Designing a minibinder against a VOC family protein

Our target was a VOC family protein from Actinomycetota, possibly a single domain of it: MPEQPATISYIELPATELKDTKSFYTAVFGWSWVDYGPNYAAFAGAGIDGGFNTEATPATPHESGAESSNGPFVLFAANDLGAMERKIRDAGGEIVSGPYAYPGGNRFHFRDPSGNILGVYKSG

The starting binder had 72 residues: GFYFEFAKNPEELEKAVKEVAKKLPPAAANGLLANYQKFKKEGKPNSEIAAEMQKLLEEFIEADPELLPALQ

Co-folded model of the target and the binder:
């Protein structure tokens, strides 16, 4: 019998500093963490395994004014975009685009403490 | 055990780090490798990097004792 197709099982994101990154994602999304030394933290609660690596550099420069990621674009599903915008701003994130409509619903983009640009969307 | 302090030069240390990483689950392996690369970039002597890596792996094992059988 053929093997199952390969799937995405782990996502690694760059961080400039782990303490601020962990605080942000805990406050906004409720993630929990396992520290693997001073330069790597693995997260749980995201629906997929992953980690933050301080040896990686964010693809989009912090002061670029960019509204979209120059690398892979991670989108979070949410039931209430307004509440998520407030959580993100309160945790020190920046809303860089939207909210706006697109064929799958509505979404906005934000910048995390390291300069990564990610999105939040609500279906329908 | 002693996983890294026996390495006499950077080539032996890198080989040892990679061999240990192969035995670990993904998050721990990624963490081990990320810290190793950072220590190398900081320009630390080989013996200091080896000692830091040994301490780091021992901390991983203390936090998750199930890593120990994988390393034997």
């Amino acid at each position: 019998m053929p093997e199952q197709p390969a799937t995405i099982s782990y996502i690694e994101l760059p961080a400039t500093e782990l303490k601020d990154t962990k605080s942000f994602y805990t406050a906004v999304f409720g993630w929990s963490w396992v520290d693997y030394g001073p330069n790597y933290a693995a997260f749980a609660g995201a629906g997929i395994d992953g980690g933050f690596n301080t040896e990686a550099t964010p693809a989009t420069p912090h002061e670029s004014g960019a509204e979209s990621s120059n690398g892979p674009f991670v989108l979070f599903a949410a039931n209430d975009l307004g509440a998520m915008e407030r959580k993100i701003r309160d945790a020190g994130g920046e809303i860089v685009s939207g909210p706006y409509a697109y064929p799958g619903g509505n979404r906005f983009h934000f910048r995390d403490p390291s300069g990564n640009i990610l999105g939040v969307y609500k279906s329908g | 055990g002693f996983y890294f302090e026996f390495a006499k030069n950077p080539e032996e240390l890198e080989k040892a780090v990679k061999e240990v990483a192969k035995k670990l689950p993904p998050a721990a392996a990624n963490g081990l490798l990320a810290n190793y690369q950072k220590f190398k970039k900081e320009g630390k002597p080989n013996s200091e990097i080896a000692a830091e890596m040994q301490k780091l792996l021992e901390e991983f094992i203390e936090a998750d004792p199930e890593l120990l059988p994988a390393l034997q």

The site consisted of strands and loops around target Tyr36 to Tyr40, together with Tyr10, Glu12 and Glu55. The binder's second helix made most of the contacts, with help from its third. All structures and binding effects described here were computed, not measured. Each round changed the best design so far, which I will call the parent sequence.

Round one changed binder Ala28, which lay against target Tyr36 near the start of the second helix, to Pro. For this variant, predicted binding improved, and the proline was kept. It still touched Tyr36, although binder Lys38 lost its salt bridge to target Glu55. Proline often suits the first turn of a helix, so it may have steadied this end.

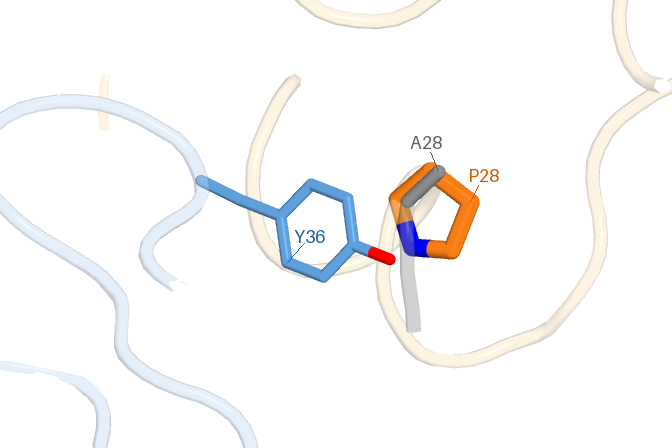
Ala28 to Pro beside target Tyr36, with the old side chain gray, the new one orange and target residues blue. Throughout, dashed lines are the polar contacts of just the one model drawn; the discussion ignores those that don't recur across predictions.

Round two changed binder Ala63, a third-helix residue with no lasting target contact, to Arg. Relative to the parent sequence, it was predicted to bind better, and it stayed. The arginine reached target Val34 and hydrogen-bonded to the backbone of target Asp35, while binder Asn30 gained a hydrogen bond to target Glu12. The longer side chain probably helped by extending the interface.

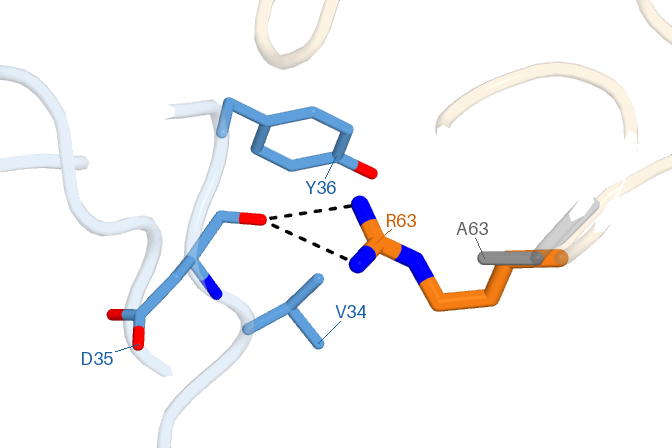
Ala63 to Arg with target Val34, Asp35 and Tyr36.

Round three changed binder Pro28 to Tyr, Phe39 to Asn and Leu56 to Met. The proline had rested on target Tyr36, the phenylalanine had no regular partner, and the leucine had grazed target Gly37 and Pro38. The model indicated impaired binding, so the parent sequence stood. The new residues made similar contacts, but binder Pro26 and Ala27 left target Tyr10, and binder Asn30 lost its bond to target Glu12. Perhaps the start of the second helix shifted, though no single change could be blamed.

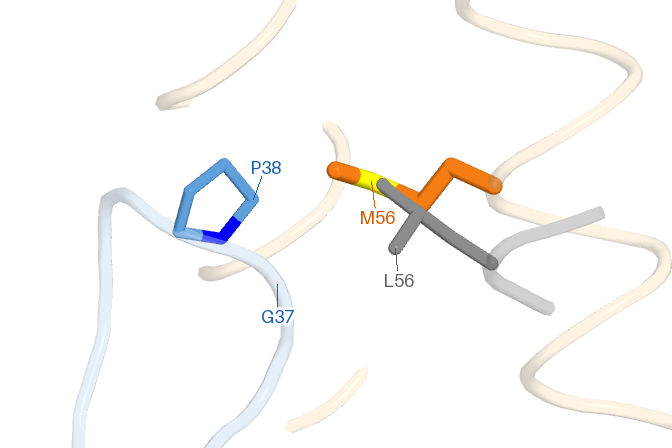
Leu56 to Met with target Gly37 and Pro38.

Round four changed binder Asn35 to His. From the second helix, the asparagine had lain against target Gly37 and hydrogen-bonded to the backbone of target Tyr36 and Asn39, as well as to the Asn39 side chain. Given histidine, the binder was expected to bind worse, and the change was dropped. Histidine touched target Pro38 and kept a bond to Asn39, but the backbone bonds and several contacts elsewhere vanished. Its ring probably could not reproduce the geometry of the small amide.

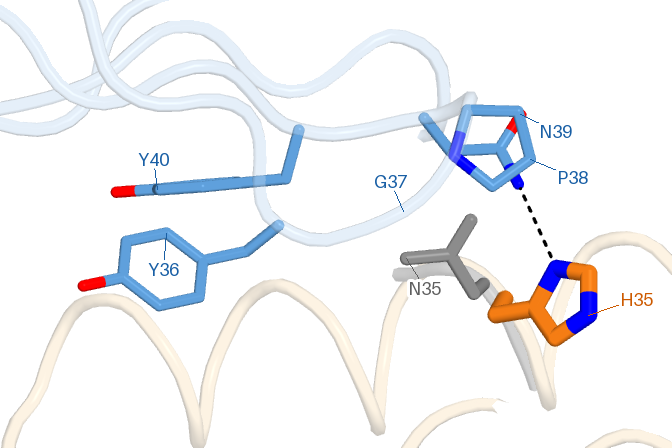
Asn35 to His with target Tyr36 through Tyr40.

Round five changed binder Ala27 to Tyr, Gln37 to Ile and Phe60 to Arg. On the target, the alanine had touched Tyr10 and Tyr36, the glutamine had brushed Glu55, and the phenylalanine had leaned on Tyr36. For this variant, predicted binding deteriorated severely, and it was discarded. It could not be placed reliably on the target, so there were no new contacts to interpret. Crowding at binder position 27 and the loss of aromatic packing at 60 were both possible causes.

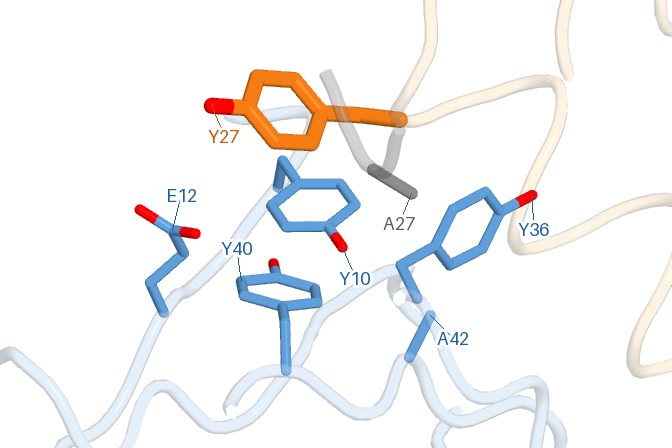
Ala27 to Tyr with target Tyr10, Glu12, Tyr36, Tyr40 and Ala42.

Round six changed binder Phe60, the third-helix partner of target Tyr36, to Trp. Compared with the parent sequence, it was predicted to bind better, and it was carried forward. Tryptophan stayed on Tyr36 and binder Leu56 settled against target Gly37, although binder Asn30 and Arg63 let go of target Glu12 and Val34, respectively. The broader ring may have covered the tyrosine more fully.

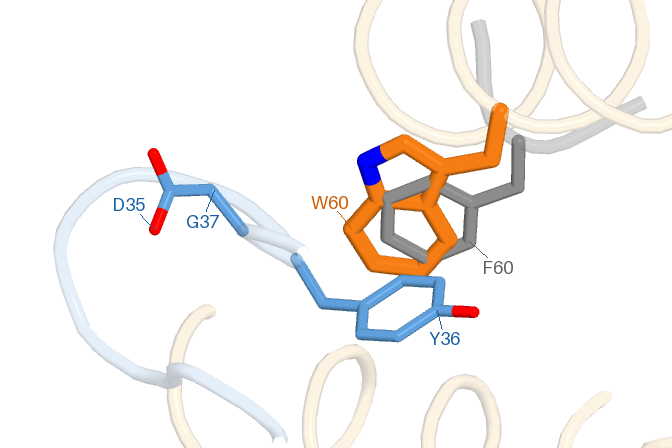
Phe60 to Trp with target Asp35, Tyr36 and Gly37.

Round seven changed binder Gly31, which only skimmed target Tyr36 and Tyr40 from the second helix, to Ala. The computed result was weaker binding, so glycine remained. The added methyl group met both tyrosines, but binder Asn35 lost its packing against target Gly37. Even this small addition may have nudged the helix away.

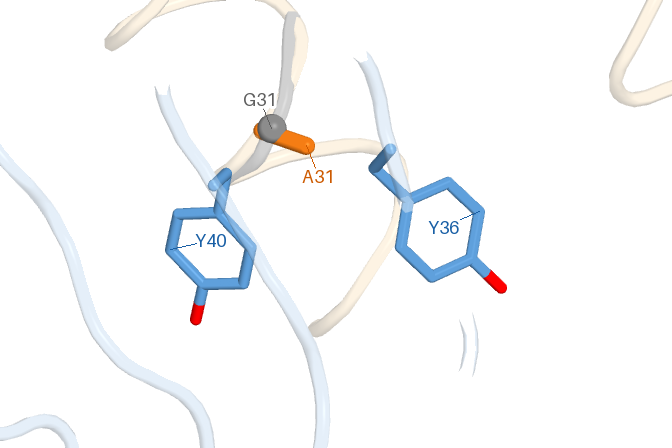
Gly31 to Ala with target Tyr36 and Tyr40.

Round eight changed binder Glu42, a second-helix residue without a consistent target contact, to Gln. With this change, the binder was expected to bind about as before, and it was not adopted. Glutamine found no partner either, which probably explained the result. The salt bridge from binder Lys38 to target Glu55 returned without evident benefit.

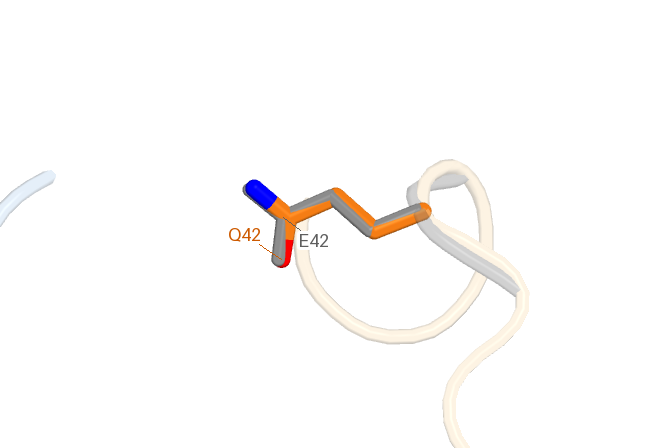
Glu42 to Gln, with no target residue near enough to draw.

Round nine changed binder Pro28 to Ala, Lys38 to Arg and Arg63 to Ala. On the target, the proline had touched Tyr36, the lysine Asn39 and Glu55, and the arginine the Asp35 backbone. For this variant, modelled binding deteriorated, and it was set aside. Ala28 still met Tyr36 and Arg38 formed a salt bridge with Glu55, but the bond to Asp35 was gone. Undoing two earlier gains probably outweighed anything the bridge offered.

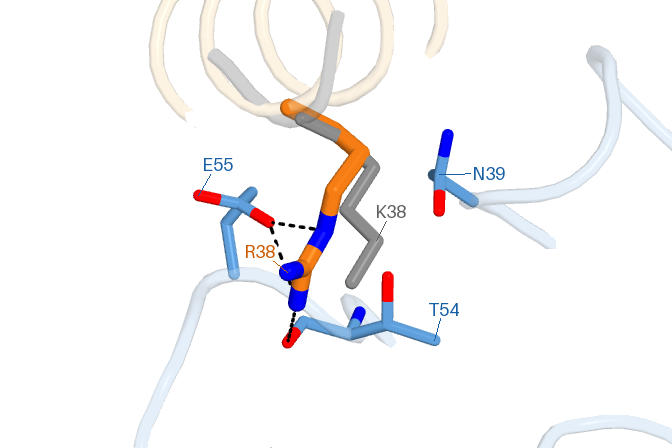
Lys38 to Arg with target Asn39, Thr54 and Glu55.

Round ten changed binder Phe6 to Ala, Ala29 to Ser and Lys38 to Ser. Only the lysine had consistently touched the target, at Asn39 and Glu55. Relative to the parent sequence, the variant was predicted to bind better, and all three changes were kept. Ser38 retained those neighbors and hydrogen-bonded to Asn39, while binder Asn30 regained its bond to target Glu12. Binder Ala6, in a loop, and Ser29, in the second helix, remained off the interface. A short polar side chain may have suited position 38, but its effect was not isolated.

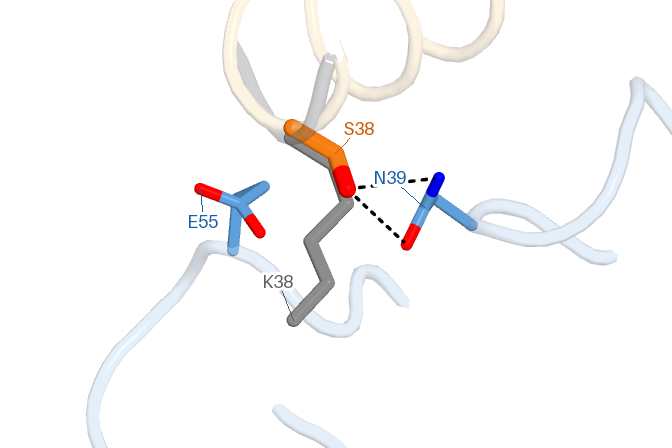
Lys38 to Ser with target Asn39 and Glu55.

Round eleven changed binder Gly31 to Ala in this new parent sequence, where the glycine still lightly brushed target Tyr36 and Tyr40. The model indicated essentially unaltered binding, and glycine stayed. Alanine again met both rings, while binder Ala34 lost contact with target Asn39 and Tyr40. In both attempts the methyl group seemed to trade one contact for another, at a cost that depended on the surrounding sequence.

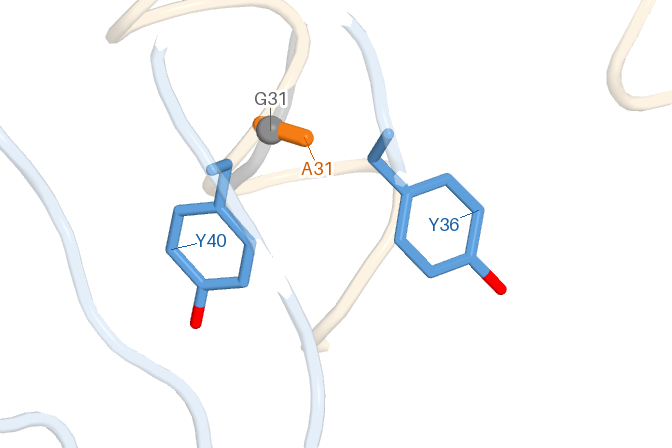
Gly31 to Ala beside target Tyr36 and Tyr40.

Round twelve changed binder Gln37, by now resting against target Glu55, to Lys. Given lysine, the binder was expected to bind much the same, so the parent sequence stood. Lysine kept the contact and hydrogen-bonded to the Glu55 backbone, without forming a salt bridge. That bond may merely have replaced one to water.

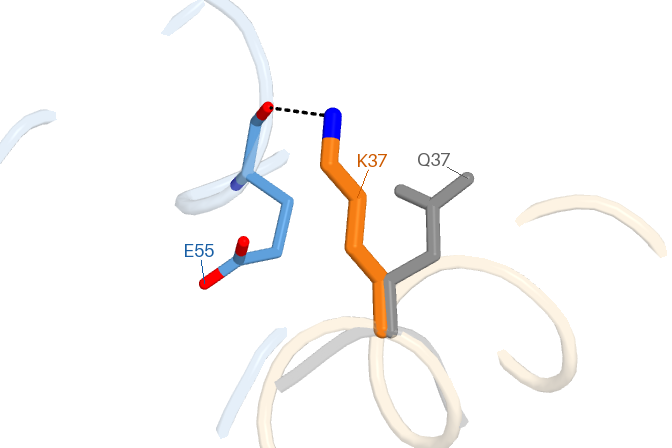
Gln37 to Lys with target Glu55.

Round thirteen changed binder Pro26 to Arg, Asn30 to Ser and Trp60 to Phe. On the target, the proline had touched Tyr10, the asparagine had hydrogen-bonded to Glu12 and Tyr40, and the tryptophan had covered Tyr36. For this variant, predicted binding declined, and it was dropped. Each replacement kept the same neighbors, but serine made no hydrogen bond to Tyr40. Binder Ala27 also left target Tyr10, and binder Leu56 left target Gly37 and Pro38. Looser packing, perhaps partly from giving up tryptophan, was a plausible cause.

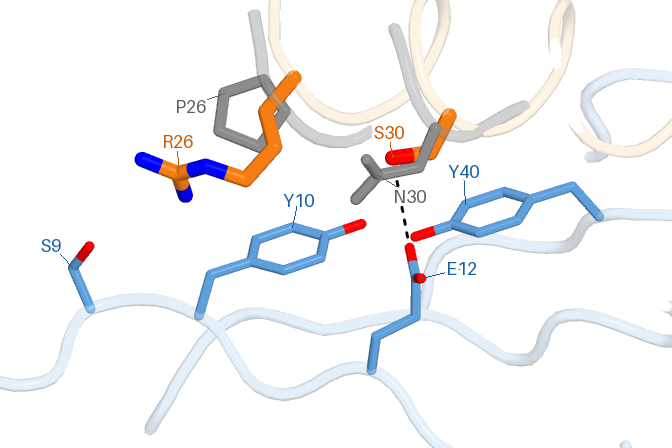
Asn30 to Ser and Pro26 to Arg with target Ser9, Tyr10, Glu12 and Tyr40.

Round fourteen changed binder Phe39, which now reached target Pro38 from the second helix, to Tyr. Against the parent sequence, it was predicted to bind about equally, and it was not kept. Tyrosine only grazed Pro38, suggesting that this contact contributed little.

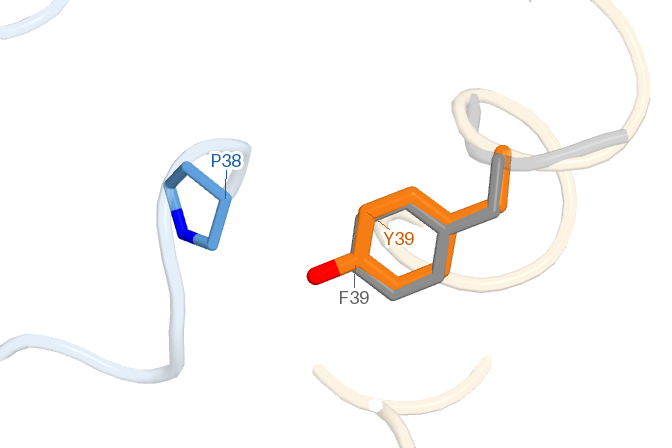
Phe39 to Tyr with target Pro38.

Round fifteen changed binder Ser38 to Arg, Trp60 to Phe and Arg63 to Ala. The serine had hydrogen-bonded to target Asn39, the tryptophan had rested on target Tyr36, and the arginine had held the backbone of target Asp35. The computed result was impaired binding, and none was retained. Arg38 made a salt bridge to target Glu55 and Phe60 still met Tyr36, but those hydrogen bonds disappeared, as did the packing of binder Leu56. As in round nine, the bridge apparently could not make up for reversing earlier gains.

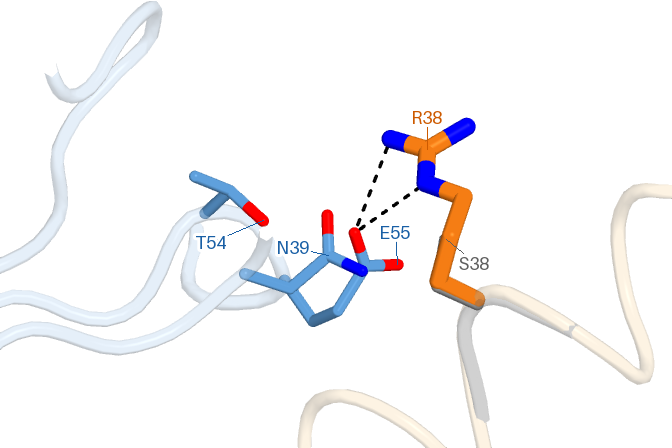
Ser38 to Arg with target Asn39, Thr54 and Glu55.

Round sixteen changed binder Pro26 to Asp, Ala34 to Arg and Leu56 to Met. On the target, the proline had touched Tyr10, the alanine Asn39 and Tyr40, and the leucine Gly37 and Pro38. With these changes, the binder was expected to bind worse, and they were discarded. Asp26 stayed on Tyr10, and Arg34 touched target Tyr40 and Asn53 and formed salt bridges with target Glu12 and Glu55. However, Met56 hardly reached its neighbors, and binder Asn30 lost its bond to Tyr40. The charge pairs may not have repaid the disturbed fit, though the three effects could not be separated.

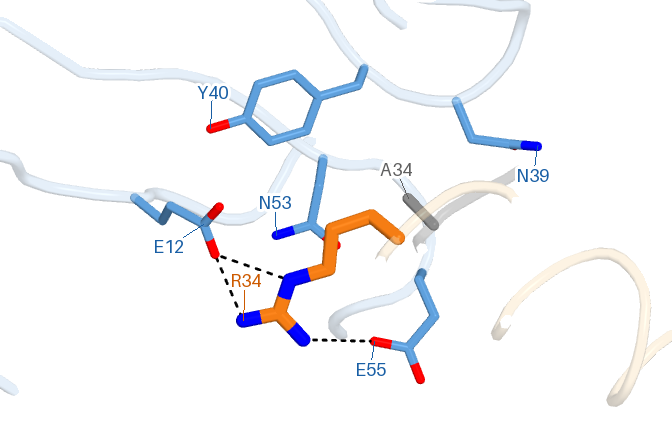
Ala34 to Arg with target Glu12, Asn39, Tyr40, Asn53 and Glu55.

Round seventeen changed binder Glu14, in the first helix and off the interface, to Lys. For this variant, predicted binding remained about the same, and glutamate stayed. Lysine made no lasting target contact either, so the reversed charge was probably too distant to matter.

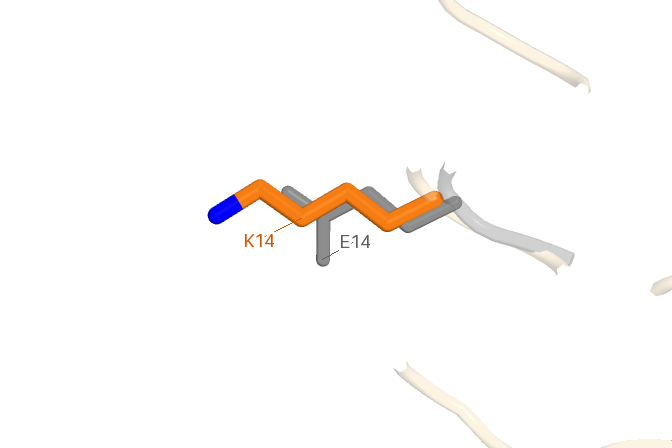
Glu14 to Lys, with no target residue near enough to draw.

Round eighteen changed binder Phe39, still against target Pro38, to Ala. Relative to the parent sequence, it was predicted to bind similarly, and it was not adopted. Both alanine and binder Leu56 were out of contact with Pro38, again suggesting that packing on this proline mattered little.

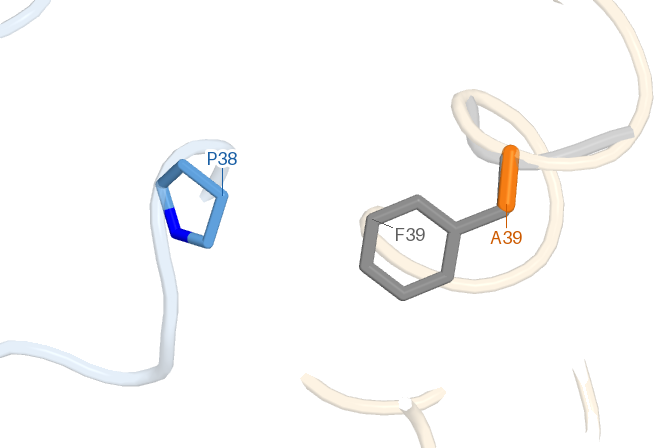
Phe39 to Ala with target Pro38.

The best design overall was therefore the one from round ten: GFYFEAAKNPEELEKAVKEVAKKLPPAPSNGLLANYQSFKKEGKPNSEIAAEMQKLLEEWIERDPELLPALQ

It carried Phe6 to Ala, Ala28 to Pro, Ala29 to Ser, Lys38 to Ser, Phe60 to Trp and Ala63 to Arg. It was predicted to bind far better than the starting binder, and its interface was modelled with confidence.

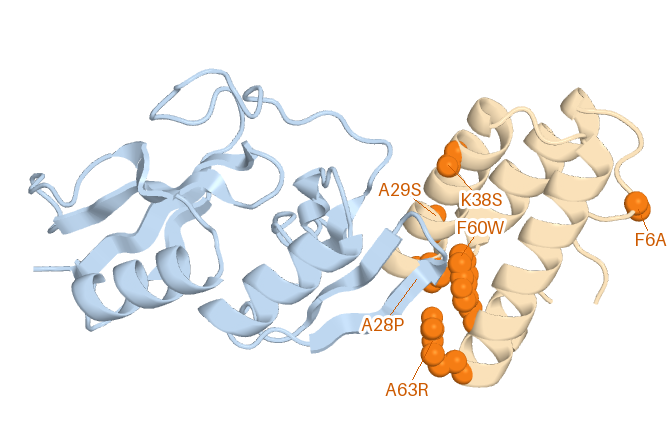
The final complex, with the target pale blue, the binder pale orange and side chains that differ from the start as orange spheres.

So what did this target want? The predictions favored nonpolar cover for its tyrosines: binder Pro26 and Ala27 lay on target Tyr10, while a rigid Pro28 and a broad aromatic Trp60 each helped beside target Tyr36. They also favored hydrogen bonds to the target backbone, from a compact amide at binder position 35 and a long arginine at 63. Short polar residues at binder positions 30 and 38 and leucine at 56 belonged to the best design, although they were only varied alongside other changes. Binder positions 14, 37, 39 and 42 tolerated the single changes tried.

The predictions argued against histidine at binder position 35 and gave no reason to enlarge Gly31. Combinations that put bulky residues at binder positions 27, 28 or 34, or removed the aromatic ring at 60, also fared worse, and no variant that added a salt bridge to target Glu55 came out ahead. What the predictions favored was a close fit around target Tyr36 and well-placed hydrogen bonds along the neighboring backbone.